Engineer: The target is a DUF4377 domain-containing protein from Shewanella, possibly just one domain of it. Its site, made mostly of strands and loops, mixes greasy and aromatic side chains with acidic ones. How does a nanobody cover the first kind while satisfying the second?

The target sequence: MRLTLFSILAMFILFGCNSDSAEVDDCPIVTEPVIISAVTVKFHDANSQPLNVCDGIVTISRDGYHEVFYGSSYSNCESMYSLSGGYDFTSHNVLVEKAGYEFQEFDNIVPVETKCGYETFELNVFLEEY

The starting nanobody: QVQLVESGGRLVQTGGSLRLSCAASGDTSGISQMGWFRQAPGKEREFVAAIFWDIGIAYYADSVAGRFTISRDNAKNTVALQMNSLKPEDTAIYYCAAVVLDSSGRATRYWGQGTQVTVSS

Computed backbone of the complex, before any changes:
């Protein structure tokens, strides 16, 4: 059984309760609850070079709801190149902003469905300077 | 919908200073950034300066860095552009711009009508 990084209490399956017993789970057993993000946004410039997140802003939205994530909230933002958010596993709209760059918007960002649940969608963004 | 109204554009001498203001009205709760673009006669509209609304980080085009300062007043939903050491090359129509999120988090860019700045030699 593989129980990995979910926004909901970790998946954990032990013997004898699985109605699909012919498919033995090779999913990891998670012993601690882990909140996982639906989306991770990786910042790059137009030449595919990583950009730090210090002045980066990611807005993640769905169905009448949105959350804003600020790179400036992290004391180590100069060594961070991604921001993560979203805690349900539906389709998201992602707005990416960074000082000196035109904003970019991405529709229909859906976390990856696996046999072990959902995994974070890795969104690689290539920002265009003004 | 958001409406942007610029003010303060006028004729000034080379080396002079000028302050532009822009007031946002309407559904302003989703403002993410406000800033300024300009368009000189016969040229394409170009970025001048912007400020992130919530965190107050400002950024500038290279051509104006060190001479222009953008500031915000969140309570009044206004942004201002202090322009110092003005050059004839700064002559343009200056447009206020805002990036505004709707209730579903989708971004739209809004534009003001523009204010004329003329720098005489």
């Amino acid at each position: 059984m593989r129980l990995t990084l979910f926004s909901i209490l970790a998946m954990f399956i032990l013997f004898g309760c699985n109605s699909d017993s012919a498919e033995v789970d090779d999913c990891p057993i998670v012993t601690e609850p882990v909140i996982i993000s639906a989306v991770t946004v990786k910042f790059h410039d137009a030449n595919s070079q990583p950009l730090n997140v210090c002045d980066g802003i990611v807005t993640i939205s769905r169905d009448g709801y949105h959350e804003v994530f600020y790179g400036s909230s992290y004391s180590n933002c100069e060594s961070m190149y991604s921001l993560s958010g979203g805690y349900d596993f539906t389709s998201h709209n992602v707005l990416v902003e960074k000082a000196g760059y035109e904003f970019q918007e991405f529709d229909n960002i859906v976390p990856v469905e696996t046999k072990c649940g959902y995994e974070t969608f890795e969104l690689n963004v290539f920002l265009e300077e003004y | 919908q958001v409406q942007l109204v610029e003010s303060g554009g006028r004729l000034v001498q080379t080396g002079g200073s000028l302050r532009l203001s822009c007031a946002a009205s309407g559904d302003t709760s989703g403002i993410s950034q406000m800033g300024w673009f300009r368009q000189a006669p016969g040229k394409e509209r170009e970025f001048v300066a912007a400020i992130f609304w919530d965190i107050g980080i400002a950024y500038y085009a290279d051509s104006v860095a060190g001479r222009f300062t953008i500031s915000r007043d969140n309570a009044k939903n206004t942004v201002a552009l202090q322009m110092n050491s003005l050059k004839p090359e700064d002559t343009a129509i200056y447009y206020c711009a805002a990036v505004v999120l709707d209730s579903s988090g989708r971004a739209t860019r809004y534009w003001g009508q523009g204010t004329q700045v003329t720098v005489s030699s």

Analyst: It needs both close packing and suitable polar partners. All structures and binding outcomes here are computed from modelled interfaces, with nothing measured. Numbering runs sequentially along each chain, without an antibody scheme. Each mutant is compared with the running best, initially the starting nanobody.

Engineer: What would you expect from Phe52His in CDR2 with Ser103Gly in CDR3?

Analyst: Expect much weaker binding, with no reliable pose. The binder's Phe52 lies against target Ile57, Glu97, Lys98 and Ala99, while its Ser103 only grazes the target. A more polar ring may pack poorly, though the two effects cannot be separated.

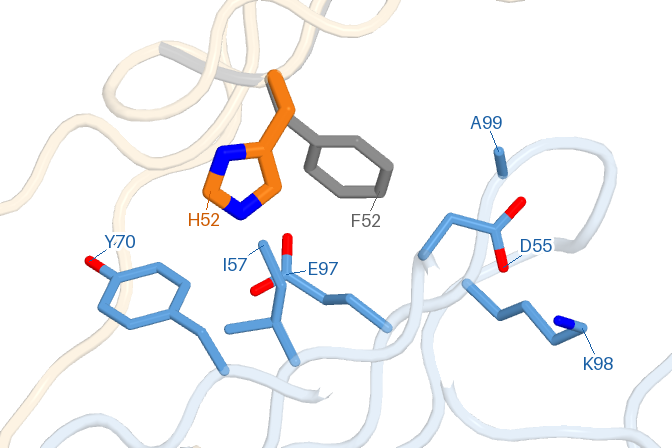
Phe52His overlaid on the earlier pose near target Ile57, Glu97, Lys98 and Ala99, with old side chain gray, new orange and target residues blue. Throughout, dashed lines are the polar contacts of just the one model drawn; the text follows the consensus of the predictions, so the two can differ.

Engineer: Is Phe52Ser with Asp54Asn predicted to keep, gain or lose binding?

Analyst: Likely to lose it heavily, and the model cannot place this mutant. Serine removes the packing ring, while asparagine neutralizes the CDR2 residue that hydrogen-bonds to target Tyr70. Either could matter.

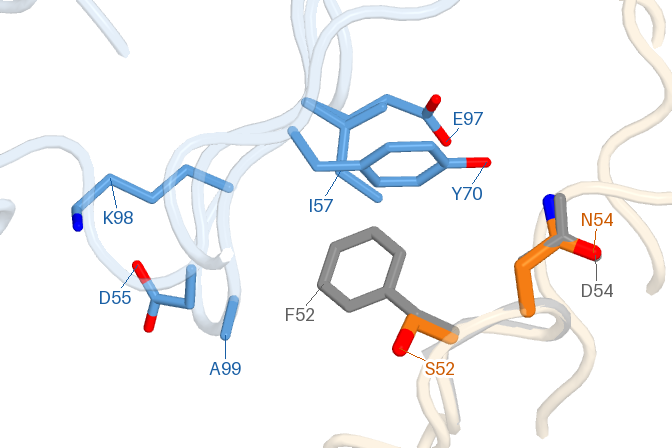
Phe52Ser and Asp54Asn overlaid on the earlier pose near target Ile57, Tyr70 and Glu97.

Engineer: If we make Ile57Pro and Leu101Phe, do we lose predicted affinity?

Analyst: Yes, it falls sharply, leaving no dependable pose. The binder's Ile57 just brushes target Asp55, but proline could distort CDR2. In CDR3, Leu101 rests on target Thr59 and Leu95, where a rigid ring may not fit.

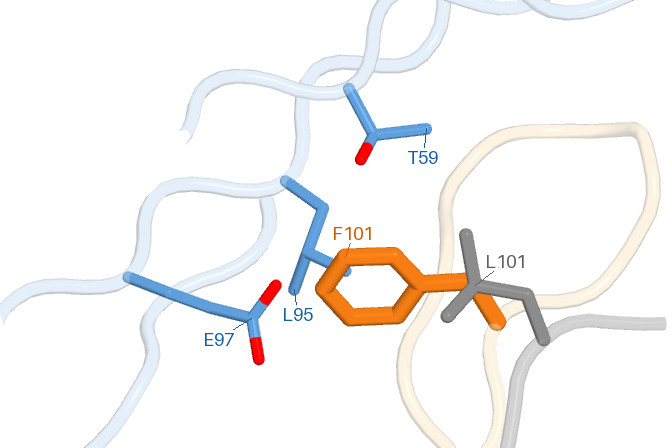
Leu101Phe overlaid on the earlier pose beside target Thr59, Leu95 and Glu97.

Engineer: What should we expect from Ser32Asp in CDR1?

Analyst: Expect far weaker binding, without a settled pose. The binder's Ser32 hydrogen-bonds to target Glu97, as does its neighbor Gln33. Aspartate plausibly replaces that bond with repulsion between two negative charges.

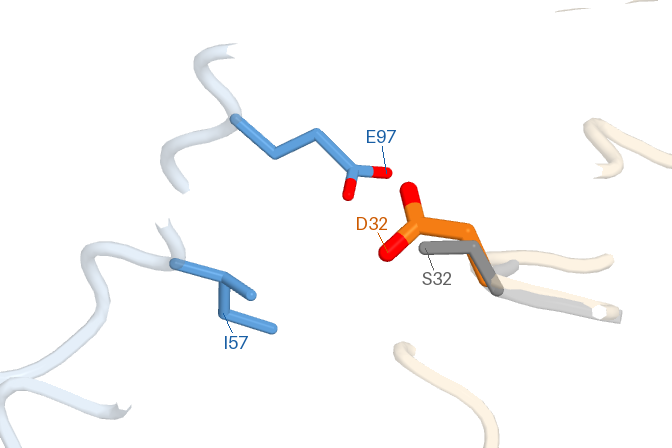
Ser32Asp overlaid on the earlier pose near target Ile57 and Glu97.

Engineer: Does Ile55Tyr with Gly105Val keep, gain or lose modelled binding?

Analyst: Likely a large loss, and no convincing pose emerges. The binder's Ile55 nestles against target Ile57 and Tyr70, and its Gly105 skims target Ser61, His66, Asn93 and Glu105. Both replacements add bulk, so either might crowd the interface.

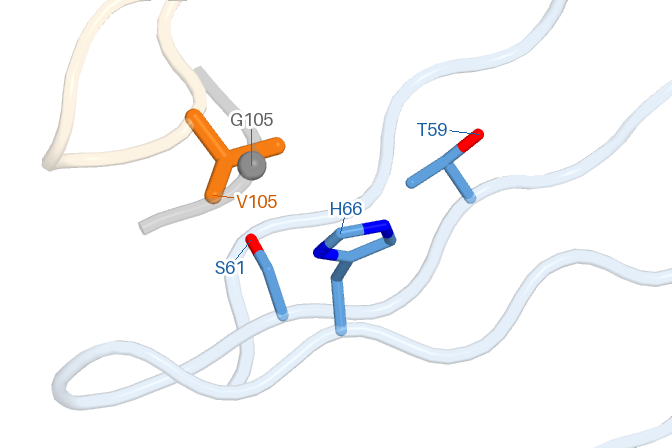
Gly105Val near target Thr59, Ser61 and His66.

Engineer: If we make Phe52Trp and Tyr59Met, does predicted affinity drop?

Analyst: Yes, steeply, and the pose becomes uncertain. Tryptophan enlarges a ring already in close contact, while methionine removes the CDR2 ring lying on target Ala99, Gly100 and Tyr130. The original shapes may matter more than greasiness alone.

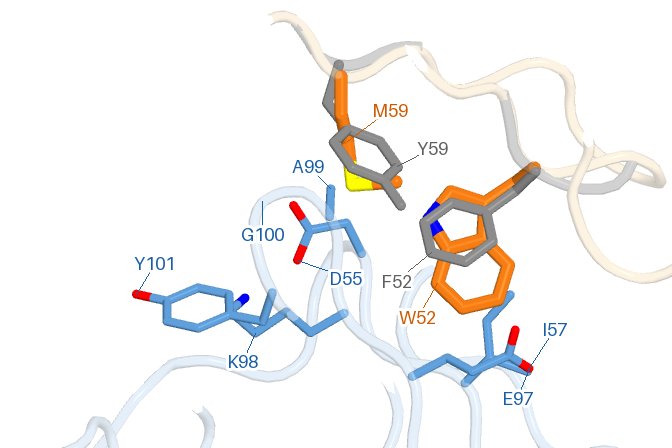
Phe52Trp and Tyr59Met overlaid on the earlier pose near target Ile57, Glu97, Ala99 and Gly100.

Engineer: What would you expect from Asp102Thr with Ala107Tyr, both in CDR3?

Analyst: Expect much weaker binding, with no trustworthy placement. The binder's Asp102 has no lasting contact, but its Ala107 touches target Leu95 and Phe103 and makes a backbone hydrogen bond to target Glu105. Tyrosine could push that close approach apart, although it is not tested alone.

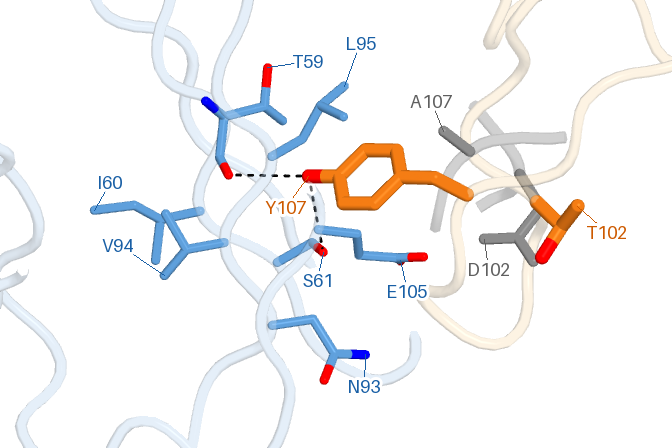
Ala107Tyr and Asp102Thr near target Thr59, Asn93, Leu95 and Glu105.

Engineer: Is Leu101Tyr on its own expected to keep, gain or lose binding?

Analyst: Likely to lose a great deal, with the pose unresolved. Here one mutation is responsible. Leucine's contact with target Thr59 and Leu95 apparently does not accommodate this larger ring, which fits the earlier phenylalanine mutant too.

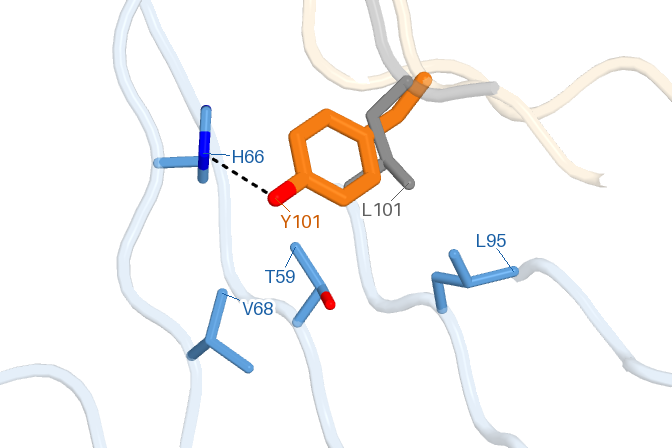
Leu101Tyr among target Thr59, His66, Val68 and Leu95.

Engineer: If we make Tyr59Ala and Arg109Thr, do we lose modelled affinity?

Analyst: Yes, it falls a long way, and no firm pose remains. The binder's Tyr59 covers target Ala99, Gly100 and Tyr130, while Arg109 in CDR3 leans on target Phe103 and hydrogen-bonds to Tyr130. Shortening both probably strips contact from two sides of that target tyrosine.

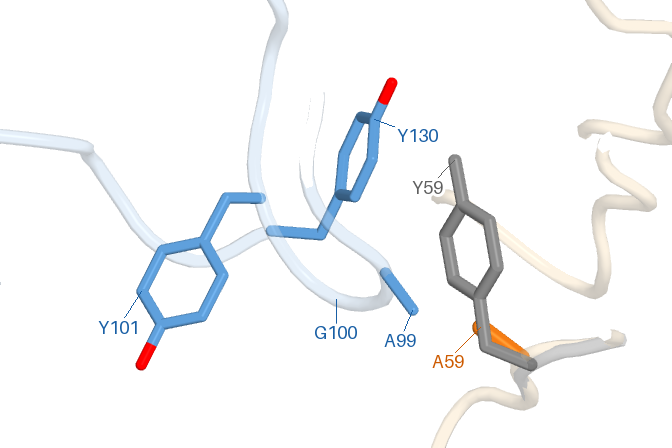
Tyr59Ala overlaid on the earlier pose near target Ala99, Gly100, Tyr101 and Tyr130.

Engineer: What do you expect from Ile57Thr with Ser104Lys?

Analyst: Expect far weaker binding and no credible pose. The binder's Ile57 is peripheral, and its Ser104 bonds to target Ser61 through the backbone, which lysine could also do. The contacts do not explain this result.

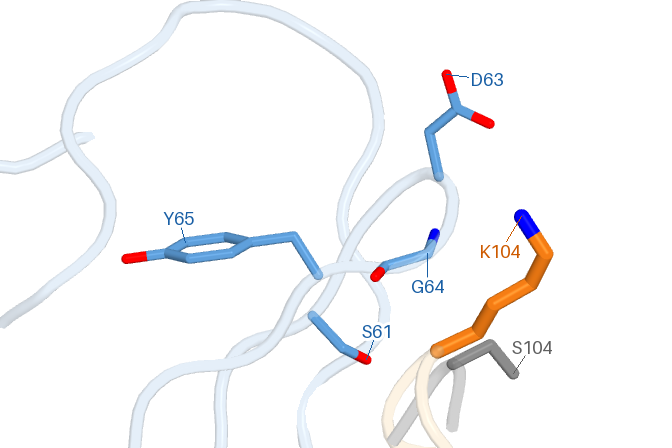
Ser104Lys overlaid on the earlier pose near target Ser61, Asp63, Gly64 and Tyr65.

Engineer: Should Ile55Thr keep, gain or lose predicted binding?

Analyst: Likely a severe loss, with no clear pose. Threonine keeps isoleucine's branching near the backbone but is shorter and polar. It presumably offers too little hydrocarbon to target Ile57 and Tyr70.

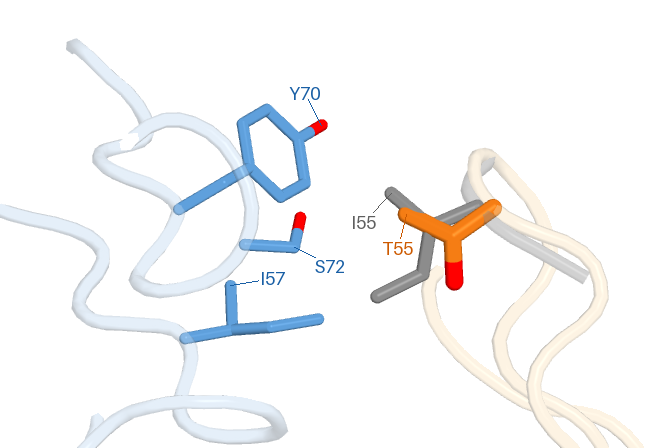
Ile55Thr overlaid on the earlier pose beside target Ile57, Tyr70 and Ser72.

Engineer: If we make Ile55Gly, do we lose predicted affinity?

Analyst: Yes, it drops greatly, and again the model finds no secure pose. Glycine leaves no side chain to cover target Ile57 and Tyr70, and may also loosen CDR2.

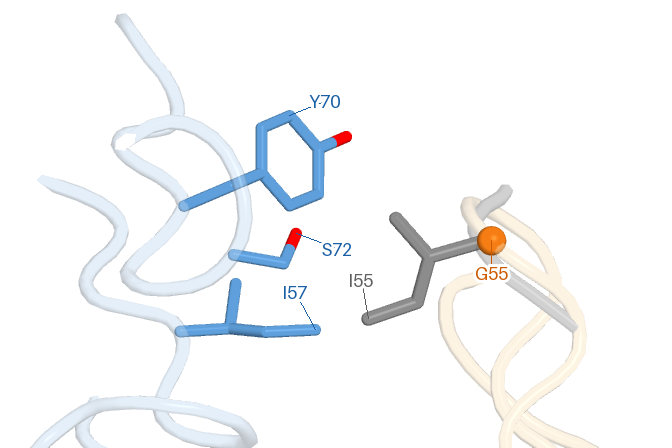
Ile55Gly overlaid on the earlier pose beside target Ile57, Tyr70 and Ser72.

Engineer: What would you expect from Asp54Trp with Leu101Asn?

Analyst: Expect much weaker binding, with the placement in doubt. Tryptophan swaps the hydrogen bond to target Tyr70 for considerable bulk, and asparagine puts a polar amide against target Thr59 and Leu95. The blame cannot be divided.

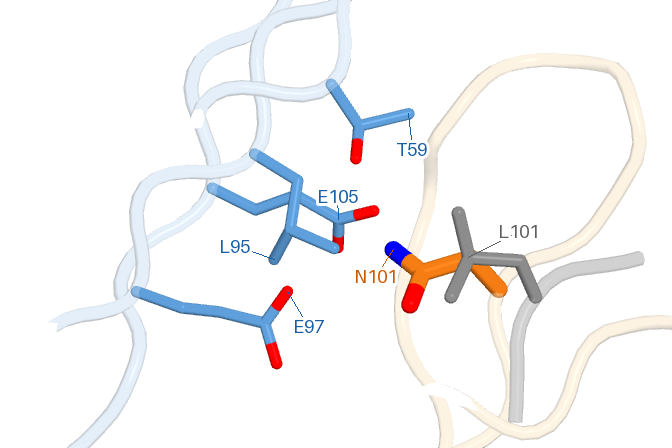
Leu101Asn overlaid on the earlier pose near target Thr59, Leu95, Glu97 and Glu105.

Engineer: Is Asp102Ser with Ser104Gly predicted to keep, gain or lose binding?

Analyst: Likely to gain it, so this mutant becomes the running best. Position 102 still has no persistent contact. Gly104 only brushes target Asp63, and the backbone bond to target Ser61 passes to the binder's Gly105. The binder's Ser103 gains a backbone-to-backbone hydrogen bond with target Gly64. Its Leu101 trades target Leu95 for His66, and its Ala107 loses contact with target Phe103. Glycine's flexibility may let CDR3 resettle, or removing a negative charge may suit this acidic target, but neither mutation is isolated.

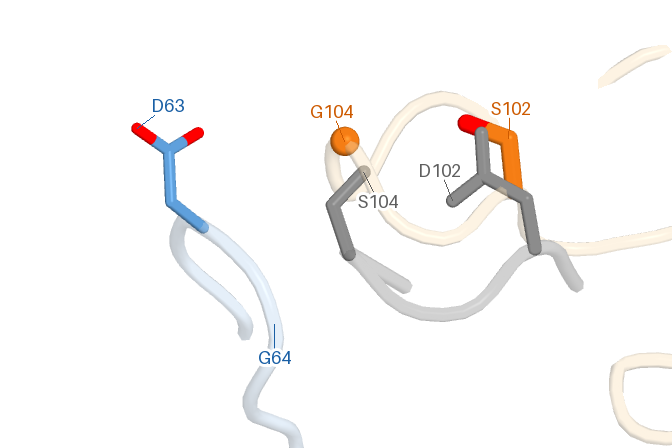
Ser104Gly and Asp102Ser near target Asp63 and Gly64.

Engineer: If we add Ile55Leu to that running best, do we lose modelled affinity?

Analyst: Yes, it falls, though less drastically than in the earlier losses. Leucine still meets target Tyr70 but loses target Ile57, and a backbone hydrogen bond from the binder's Gly105 to target Asn93 also disappears. Isoleucine's particular shape seems to bridge both residues, so it stays.

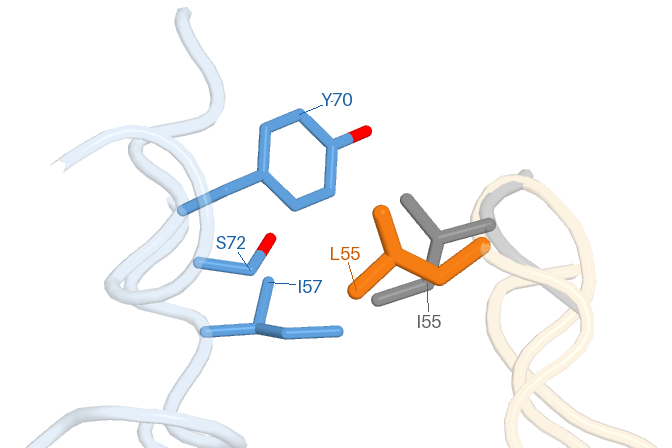
Ile55Leu beside target Ile57, Tyr70 and Ser72.

Engineer: What would you expect from Asp54Leu with Ile55Glu?

Analyst: Expect far weaker binding, without a reliable pose. Leucine gives up the hydrogen bond to target Tyr70, and glutamate brings charge to the greasy patch of target Ile57 and Tyr70. Given the single mutants at binder position 55, glutamate could be enough to explain it.

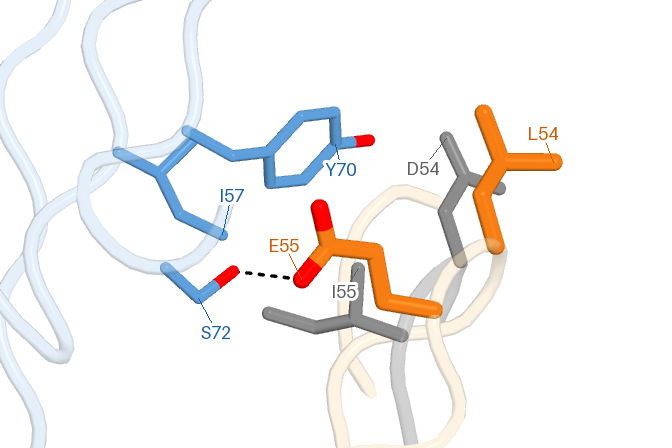
Ile55Glu and Asp54Leu near target Ile57, Tyr70 and Ser72.

Engineer: Is Asp54Val expected to keep, gain or lose binding?

Analyst: Likely to gain it, making this the running best. Valine packs against target Tyr70 in place of hydrogen-bonding to it, and the binder's Ile57 now rests on target Asp55. In CDR3, the backbones of Ser103 and Gly104 bond to target His66 and Ser61, respectively, replacing the Ser103–Gly64 and Gly105–Ser61 bonds. The binder's Leu101 leaves target His66. A compact nonpolar group apparently suits the tyrosine ring. Asparagine, tryptophan and leucine here all came with other mutations, so their own effects are unknown.

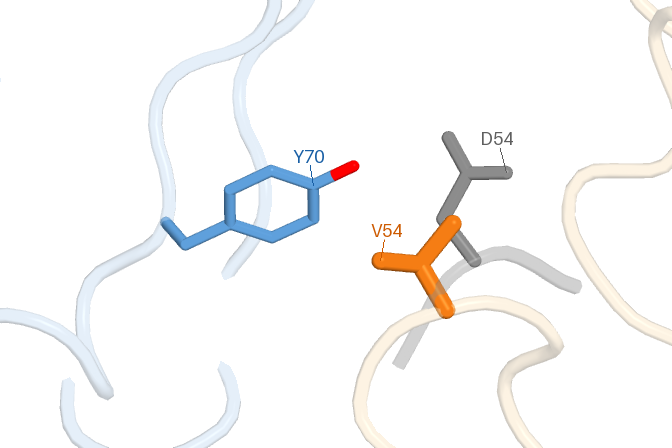
Asp54Val beside target Tyr70.

Engineer: Which design is best overall?

Analyst: The one carrying Asp54Val, Asp102Ser and Ser104Gly. It is predicted to bind far better than the start, with moderate confidence in the modelled interface.

Its sequence: QVQLVESGGRLVQTGGSLRLSCAASGDTSGISQMGWFRQAPGKEREFVAAIFWVIGIAYYADSVAGRFTISRDNAKNTVALQMNSLKPEDTAIYYCAAVVLSSGGRATRYWGQGTQVTVSS

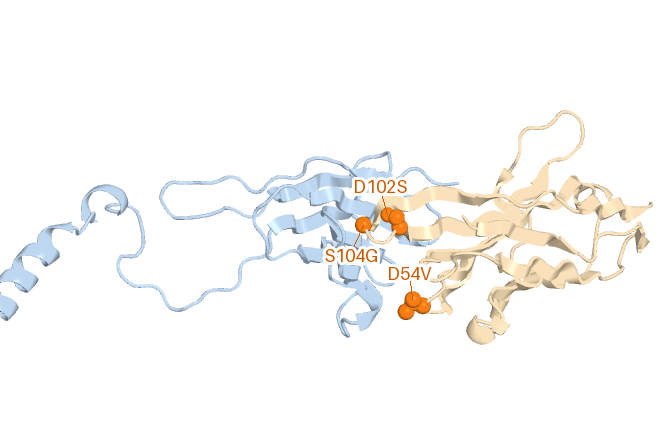
The final complex, with the target pale blue, the binder pale orange and the side chains that differ from the start as orange spheres.

Engineer: So what does this target want from a binder?

Analyst: The predictions favor nonpolar cover from CDR2: compact valine at 54 against target Tyr70, and isoleucine at 55 spanning target Ile57 and Tyr70. They favor keeping the rings of the binder's Phe52 and Tyr59 along the target stretch from Glu97 to Gly100, though these change only in double mutants. Target Glu97 takes neutral hydrogen-bonding partners, the binder's Ser32 and Gln33.

In CDR3, they favor Ser102 with Gly104 as a pair, and backbone bonds to target Ser61, His66 and Glu105. Small Ala107 fits against target Leu95 and Phe103, while Arg109 reaches target Phe103 and Tyr130. Other contacts go untested: framework Phe37 and Phe47 on target Tyr130, the binder's Val99 on target Phe103, and its Arg106 in a salt bridge with target Asp107.

The clearest things to avoid in the binder are aspartate at 32, tyrosine at 101, and shrinking or reshaping Ile55. The double mutants also suggest caution about adding bulk at 52, 105 or 107.